Scientist: The target is the CPXCG motif-containing cysteine-rich protein from Gammaproteobacteria, possibly only one domain of it.
Target sequence: MTAQGLQESSVYCPYCGESISVLLNPEDVGLDYIEDCQVCCRPIEFRLREQAGGWLEAEVRSDVE
Our minibinder starts out as the first template: SPDDEELDEMIEEMKREVGDNEALNEIFAEFKREVLRIKKMGLSRKENLREQRDLSRKYRAKLAELGFSDLEITYIVFKMRRVFIKYVRRQ

The predicted pose of the binder on its target:
Amino acid sequence: MTAQGLQESSVYCPYCGESISVLLNPEDVGLDYIEDCQVCCRPIEFRLREQAGGWLEAEVRSDVE
Amino acid sequence: SPDDEELDEMIEEMKREVGDNEALNEIFAEFKREVLRIKKMGLSRKENLREQRDLSRKYRAKLAELGFSDLEITYIVFKMRRVFIKYVRRQ
Repeated sequence: MTAQGLQESSVYCPYCGESISVLLNPEDVGLDYIEDCQVCCRPIEFRLREQAGGWLEAEVRSDVE
Repeated sequence: SPDDEELDEMIEEMKREVGDNEALNEIFAEFKREVLRIKKMGLSRKENLREQRDLSRKYRAKLAELGFSDLEITYIVFKMRRVFIKYVRRQ
């Protein structure tokens, strides 16, 4: 947890396969949003879920048409 | 309209959370105009996600030009993104 209450997590980019660090906001649970991969710069679609115990888990997928 | 008042309230709440200064207030005023414009377009879910992506890219760059740190930029952009999603994509 950062000082702003953000959770640091890692995900794999669905485009380049790199393990990337992301910051997850508990206030965004249940939202779909797009953030770019820091390595390949392609847009990743995120969906946040809250796990038991209050952990956040991010589902990621490519932003395909 | 009631929708314009709701957006104003959401932006004022965001300002209280991220801090109040002249440069940020100018960014938030532009952001409000963009959110209203996009809402009126009546876009699909996918199209709204792409608009959200584009706005996030734009405001990350503007905040970086103003000298905010990466963590500050992430926090501010996350708040702006939430406002957009809640207002434009309401179910």
Everything said here about structure or binding is a model's computed and presumably reasonable guess; none of it has been measured. In trial 1, does Arg81→Lys favour binding or disfavour it?

Colleague: It is predicted to disfavour it, by a large margin. Arg81 is on helix 4 of the binder, where it forms salt bridges with the target's Asp28 and Glu35 and lies against Tyr33. With lysine, the model no longer settles on a reliable placement, so the new contacts can't be read. Lysine keeps the positive charge, so charge alone does not seem to be enough. Arginine's broader, flat charged group may be better suited to serving two acids and a tyrosine together. The template is unchanged.

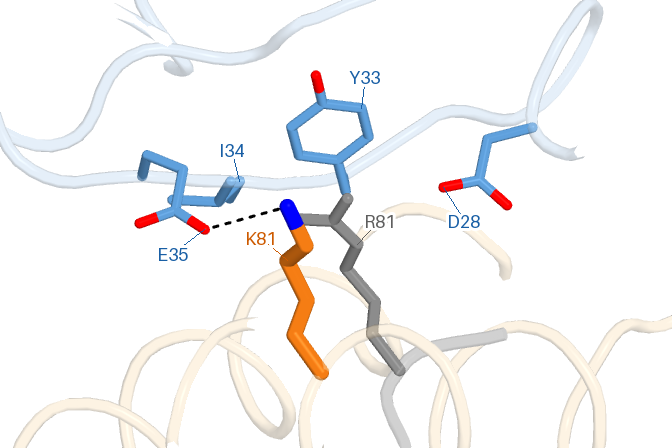
Arg81→Lys in close-up, with the old side chain gray, the new one orange, and the target's Asp28, Tyr33, Ile34 and Glu35 blue. Throughout, dashed lines are the polar contacts of just the one model drawn; the text goes by what most predictions agree on, which may be fewer bonds.

Scientist: Trial 2 moves to a neighbour on the same helix. I need a binder at least as good as the template. Does the Lys79→Tyr variant clear that bar?

Colleague: No, it is predicted to fall short, plainly though not drastically. Lys79 forms a salt bridge with the target's Glu27. Tyrosine has no charge to offer that acid, and it makes only slight contact with Leu6. Other binder residues shift too: Arg60 picks up a salt bridge with Glu35, and Tyr75 trades Gln4 for Leu6 and Leu23, while Gln52 loses Tyr33 and Phe78 loses Glu35. The likeliest reason for the drop is the lost charge pairing with Glu27, which the gains don't appear to repay. The template stays as it was.

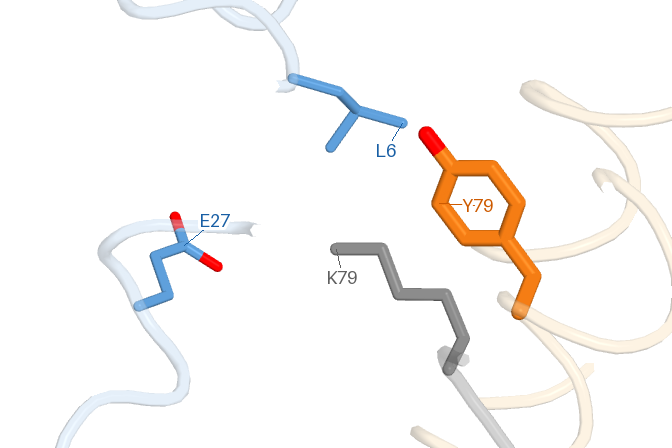
Lys79→Tyr in close-up, with the target's Leu6 and Glu27.

Scientist: Trial 3 is on helix 3. Can you tell me whether Gln52→Leu improves or worsens binding to the target?

Colleague: It worsens it severely, according to the prediction. Gln52 rests on the target's Tyr33, and its side chain hydrogen-bonds to the backbone of Ile34. Leucine is close in size but has no polar group, so it cannot make that hydrogen bond. That is probably what hurts, although the variant's own pose is too uncertain to show what replaces it. The mutation is not carried forward.

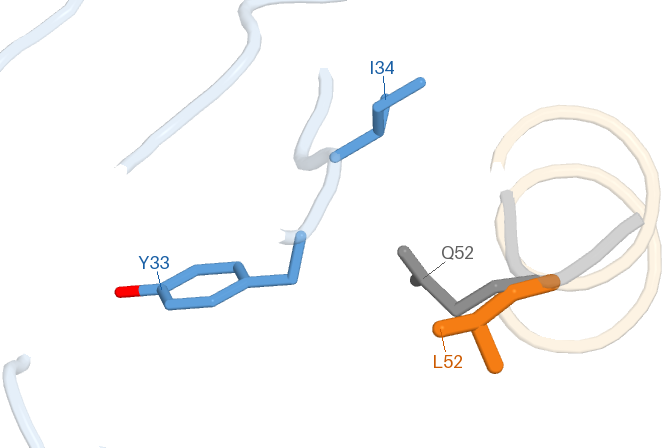
Gln52→Leu in close-up, the variant laid onto the earlier design's pose, with the target's Tyr33 and Ile34.

Scientist: Trial 4 is a small change on helix 4. Weaker or stronger: the binder with Thr74→Ala?

Colleague: Much weaker, by the model's estimate. Thr74 sits against the target's Leu23, and the smaller alanine only grazes it. Contacts made by other binder residues disappear as well: Arg45 with Glu45, Gln52 with Tyr33, and Arg53 with Pro43. Lost bulk next to Leu23 is a plausible start, but the contacts don't show why so small a trim should be linked to losses that far along the interface. The template keeps its threonine.

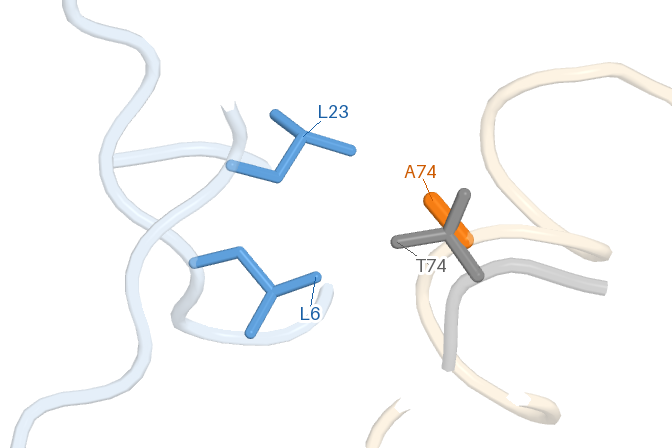
Thr74→Ala in close-up, with the target's Leu6 and Leu23.

Scientist: Trial 5 returns to position 81. I'd be very thankful if you could tell me whether the Arg81→Tyr variant loses or gains affinity relative to the template.

Colleague: It is predicted to lose a great deal. Tyrosine could in principle stack near the target's Tyr33, but it carries no positive charge for Asp28 and Glu35. That missing charge is the probable cause. The model finds no dependable arrangement for the variant, so there are no new contacts to weigh against the loss. Arg81 remains in the template.

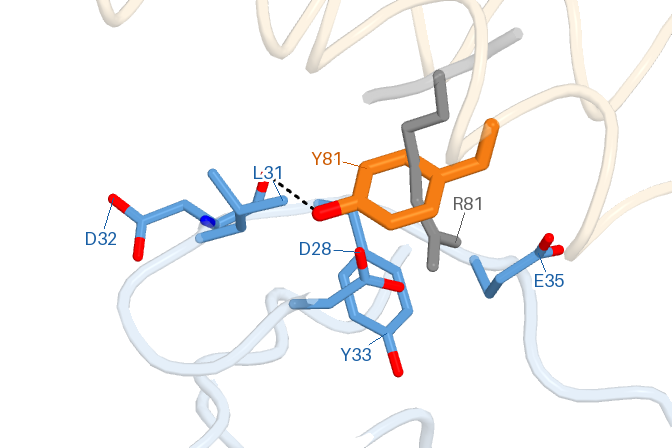
Arg81→Tyr in close-up, with the target's Asp28, Leu31, Asp32, Tyr33 and Glu35.

Scientist: Trial 6 tries a branched aliphatic residue there. Does Arg81→Ile favour binding or disfavour it?

Colleague: Disfavours it strongly, by prediction. Isoleucine is shorter than arginine and uncharged, so it has no means of pairing with the target's Asp28 and Glu35. Next to two acids, a purely greasy side chain is presumably a poor exchange. Again the predicted pose is too unsure to read, and the template does not change.

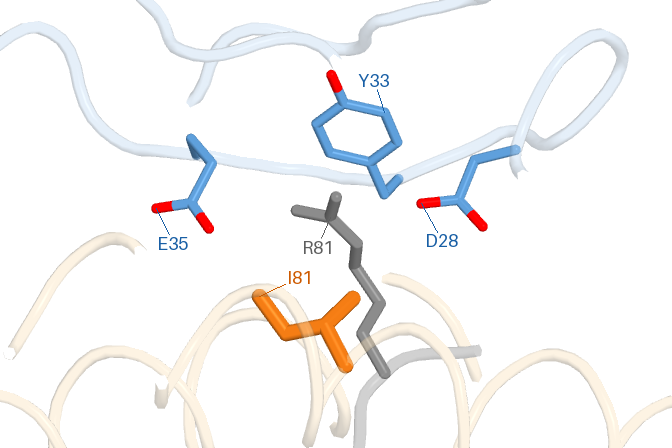
Arg81→Ile in close-up, with the target's Asp28, Tyr33 and Glu35.

Scientist: Trial 7 uses leucine at the same place. Does the Arg81→Leu variant at least equal the template?

Colleague: No, it is expected to fall far short. Leucine has its branch one carbon further out than isoleucine, but it shares the same lack of charge. Both of arginine's salt bridges, to Asp28 and Glu35 of the target, are beyond its chemistry, which probably accounts for the drop. The model gives no trustworthy placement here either. The template stands.

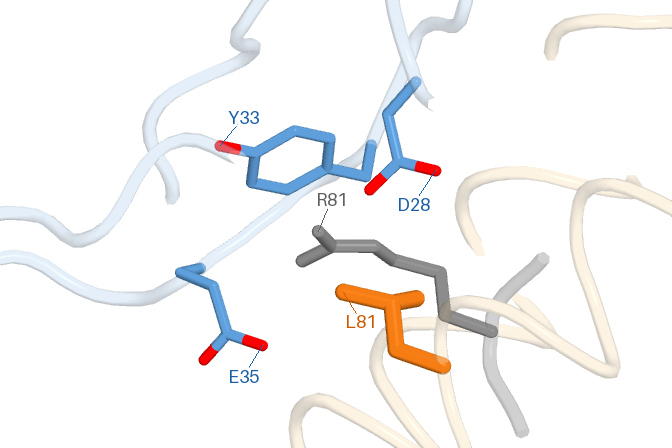
Arg81→Leu in close-up, with the target's Asp28, Tyr33 and Glu35.

Scientist: Trial 8 puts in a longer, flexible side chain. Can you tell me whether Arg81→Met improves or worsens binding?

Colleague: Worsens it, and the predicted loss is large. Methionine is long and unbranched, so it resembles arginine's stem more than isoleucine or leucine does, yet it lacks the charged end. Length without charge does not seem to satisfy Asp28 and Glu35, just as lysine's charge without arginine's broad end group did not. No settled pose emerges, and Arg81 stays.

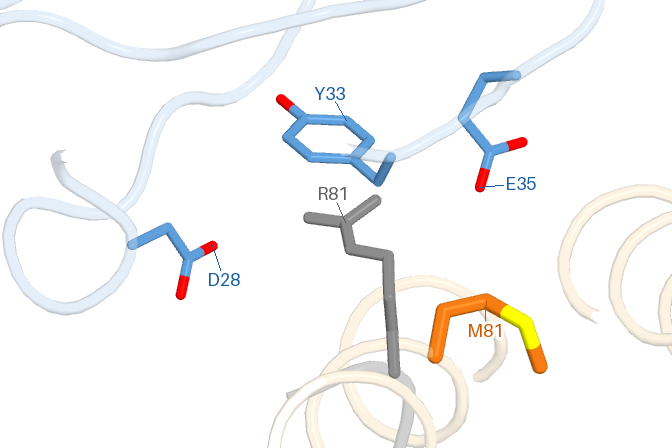
Arg81→Met in close-up, with the target's Asp28, Tyr33 and Glu35.

Scientist: Trial 9 goes back to helix 3. Weaker or stronger: the binder with Leu49→Val?

Colleague: Far weaker, as modelled. Leu49 nestles among the target's Asp32, Tyr33 and Ile34. Valine is also apolar, but it is shorter, so it may not fill the space that leucine does. That can only be an inference, because the variant's position on the target is not predicted with any confidence. The template retains leucine.

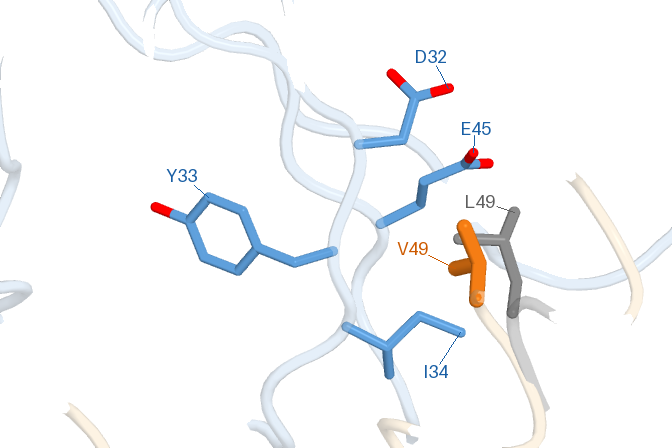
Leu49→Val in close-up, with the target's Asp32, Tyr33, Ile34 and Glu45.

Scientist: Trial 10 takes the same position in the other direction. Does the affinity rise or fall with Leu49→Met?

Colleague: Neither gain nor loss is predicted; it comes out about level. Methionine keeps leucine's contacts with Asp32, Tyr33 and Ile34 and adds one with the target's Glu45. Elsewhere, the binder's Arg53 swaps its salt bridge with Asp63 for one with Asp36. A longer apolar side chain apparently still covers this patch, which fits the idea that valine is too short. A tie does not replace the template, so Leu49 stays.

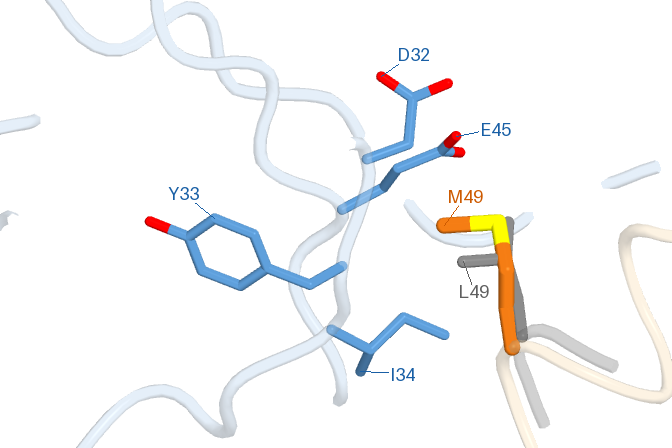
Leu49→Met in close-up, with the target's Asp32, Tyr33, Ile34 and Glu45.

Scientist: Trial 11 is near the end of helix 4. Does Arg89→Leu favour binding or disfavour it?

Colleague: Neither, it seems from the prediction. Position 89 has no lasting contact with the target before or after the mutation. Around it, Arg45 settles against Asp32, and the side chain of Gln91 hydrogen-bonds to that residue's backbone. Meanwhile Leu49 loses Tyr33, Arg53 loses its salt bridge with Asp63, and Arg82 no longer rests on Glu27. The contacts don't say how these shifts balance, only that a residue without a contact of its own can apparently change at little cost. The template is kept.

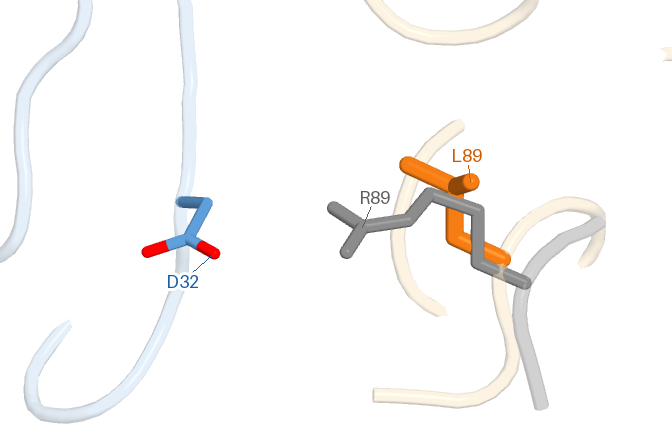
Arg89→Leu in close-up, with the target's Asp32.

Scientist: In trial 12, does the Arg45→Lys variant match the template or better?

Colleague: It is predicted to match it, no more. Arg45, on helix 3, forms salt bridges with the target's Asp32 and Glu45, but it also lies near two like charges, Arg47 and Arg61. Lysine keeps the Asp32 bridge and loses the one to Glu45; it is still close to Arg47 but no longer to Arg61. Losing one attraction and one repulsion may roughly cancel out. Arginine stays in the template.

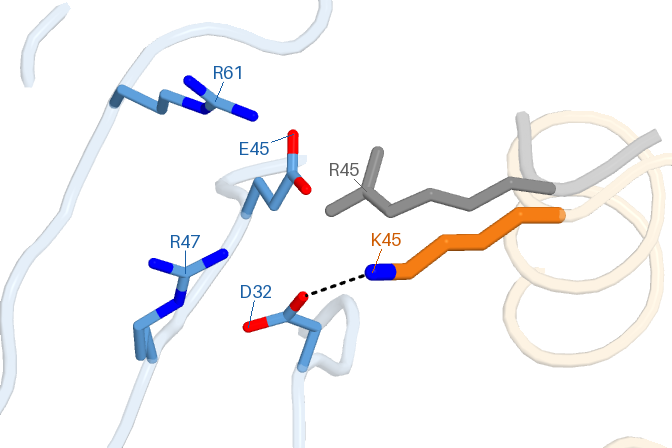
Arg45→Lys in close-up, with the target's Asp32, Glu45, Arg47 and Arg61.

Scientist: Trial 13 is on helix 4 again. Can you tell me whether Phe78→Ile improves or worsens binding to the target?

Colleague: Improves it, the model predicts. Phe78 touches the target's Leu6, Leu23 and Glu35. Isoleucine keeps only Leu23, while the binder's Tyr75 takes up contact with Leu6, and Lys79 loses its salt bridge with Glu27. So the gain comes despite fewer contacts at position 78. A compact aliphatic side chain may simply suit Leu23 better than a bulky ring that also lies against an acid. Phe78→Ile is carried forward into the new template.

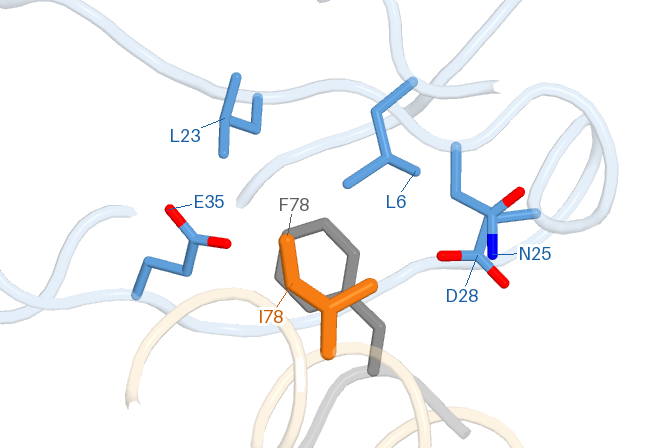
Phe78→Ile in close-up, with the target's Leu6, Leu23, Asn25, Asp28 and Glu35.

Scientist: With Ile78 in place, trial 14 changes a residue one turn and a half earlier. Weaker or stronger: the binder with Glu72→Asn?

Colleague: Stronger, by prediction. Neither Glu72 nor Asn72 has a steady contact with the target, so the benefit isn't direct. Two contacts with the target's Glu27 do appear: a salt bridge from Lys79, and a hydrogen bond from Arg82's side chain to its backbone. The mutation removes a negative charge from a binder that faces many acids, which might ease repulsion, but that is a tentative reading. The template now carries Glu72→Asn as well as Phe78→Ile.

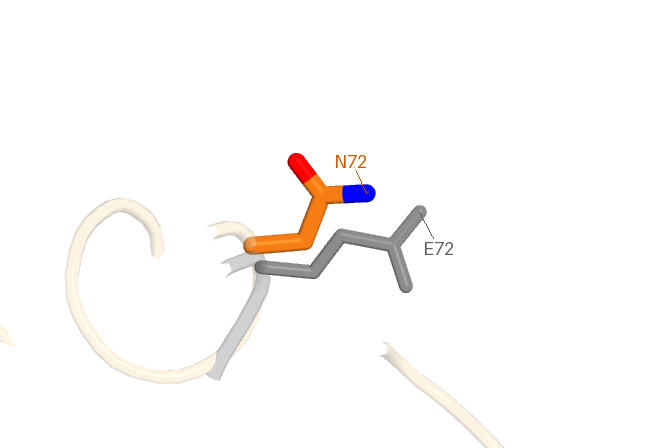
Glu72→Asn in close-up, with no target residue close enough to be drawn.

Scientist: Trial 15, on that updated template: does Lys86→Leu gain affinity or lose it?

Colleague: It is predicted to gain. Lys86, on helix 4, already lies against the target's Leu31, and Leu86 does the same. The contact partner is unchanged, but the character of the contact is not: an apolar side chain probably suits a leucine better than a charged one. Lys86→Leu joins the other two mutations in the template.

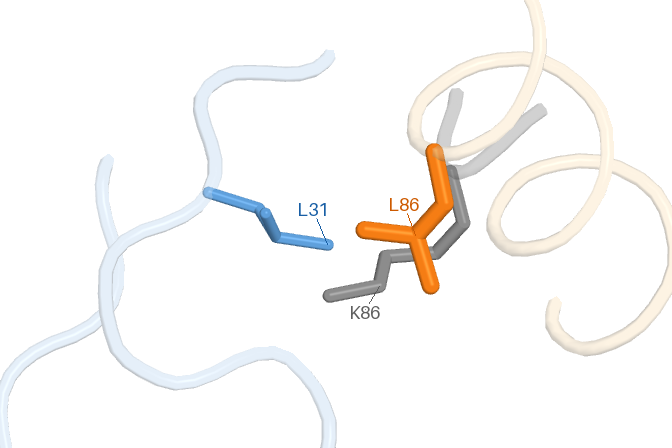
Lys86→Leu in close-up, with the target's Leu31.

Scientist: And trial 16, on helix 3: is the Arg60→Lys variant at least as good as the template?

Colleague: It is predicted to be about equal. Position 60 has no steady contact with the target in either form, and the positive charge is preserved, so little would be expected to change. The template stays with Arg60.

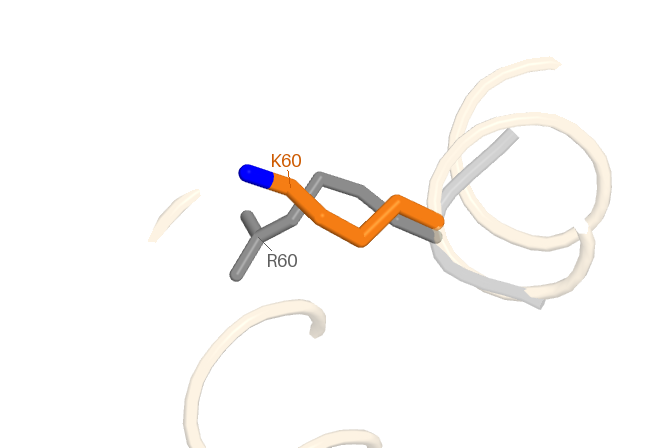
Arg60→Lys in close-up, with no target residue close enough to be drawn.

Scientist: Which design is the overall best, then?

Colleague: The template from trial 15, which carries Phe78→Ile, Glu72→Asn and Lys86→Leu. It is predicted to be far better than the starting design, and its modelled interface is confident.
Final design: SPDDEELDEMIEEMKREVGDNEALNEIFAEFKREVLRIKKMGLSRKENLREQRDLSRKYRAKLAELGFSDLNITYIVIKMRRVFILYVRRQ

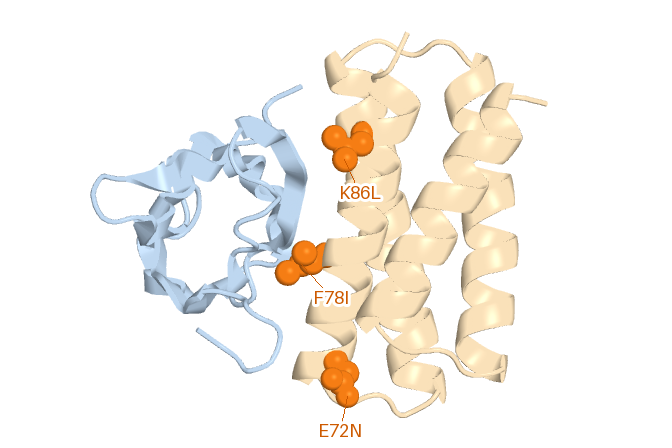
The whole final complex, with the target pale blue, the binder pale orange, and the side chains that differ from the start shown as orange spheres.

Scientist: What does this target want from a binder?

Colleague: The predictions favour two binder helices, 3 and 4, that combine positive charge for the target's acids with well-sized apolar contacts for its leucines and Tyr33.

Position 81 is the most demanding one tested. It favours arginine, facing Asp28, Glu35 and Tyr33; lysine, tyrosine, isoleucine, leucine and methionine are all predicted to be much worse. Position 79 favours lysine over tyrosine near Glu27, though that salt bridge comes and goes between designs. Position 45 seems to need only a positive charge near Asp32, since arginine and lysine come out level.

Among the less charged positions, 52 favours glutamine, which can hydrogen-bond to the backbone of Ile34, over leucine. Position 49 wants an apolar side chain of leucine's or methionine's length, not the shorter valine. Position 74 favours threonine over alanine beside Leu23. Isoleucine is preferred to phenylalanine at 78, also near Leu23, and leucine to lysine at 86, against Leu31.

Away from direct contact, asparagine is favoured over glutamate at 72, for reasons the contacts leave open, while the changes tried at 60 and 89 look neutral. Arg53, Arg57 and Ile85 also touch the target in the final model, but no trial tests them.

What to avoid, then, is giving up Arg81, trimming side chains at 49 or 74, and removing the polar group at 52. A greasy residue is not good or bad in itself here: the predictions favour it against Leu31 and disfavour it between Asp28 and Glu35.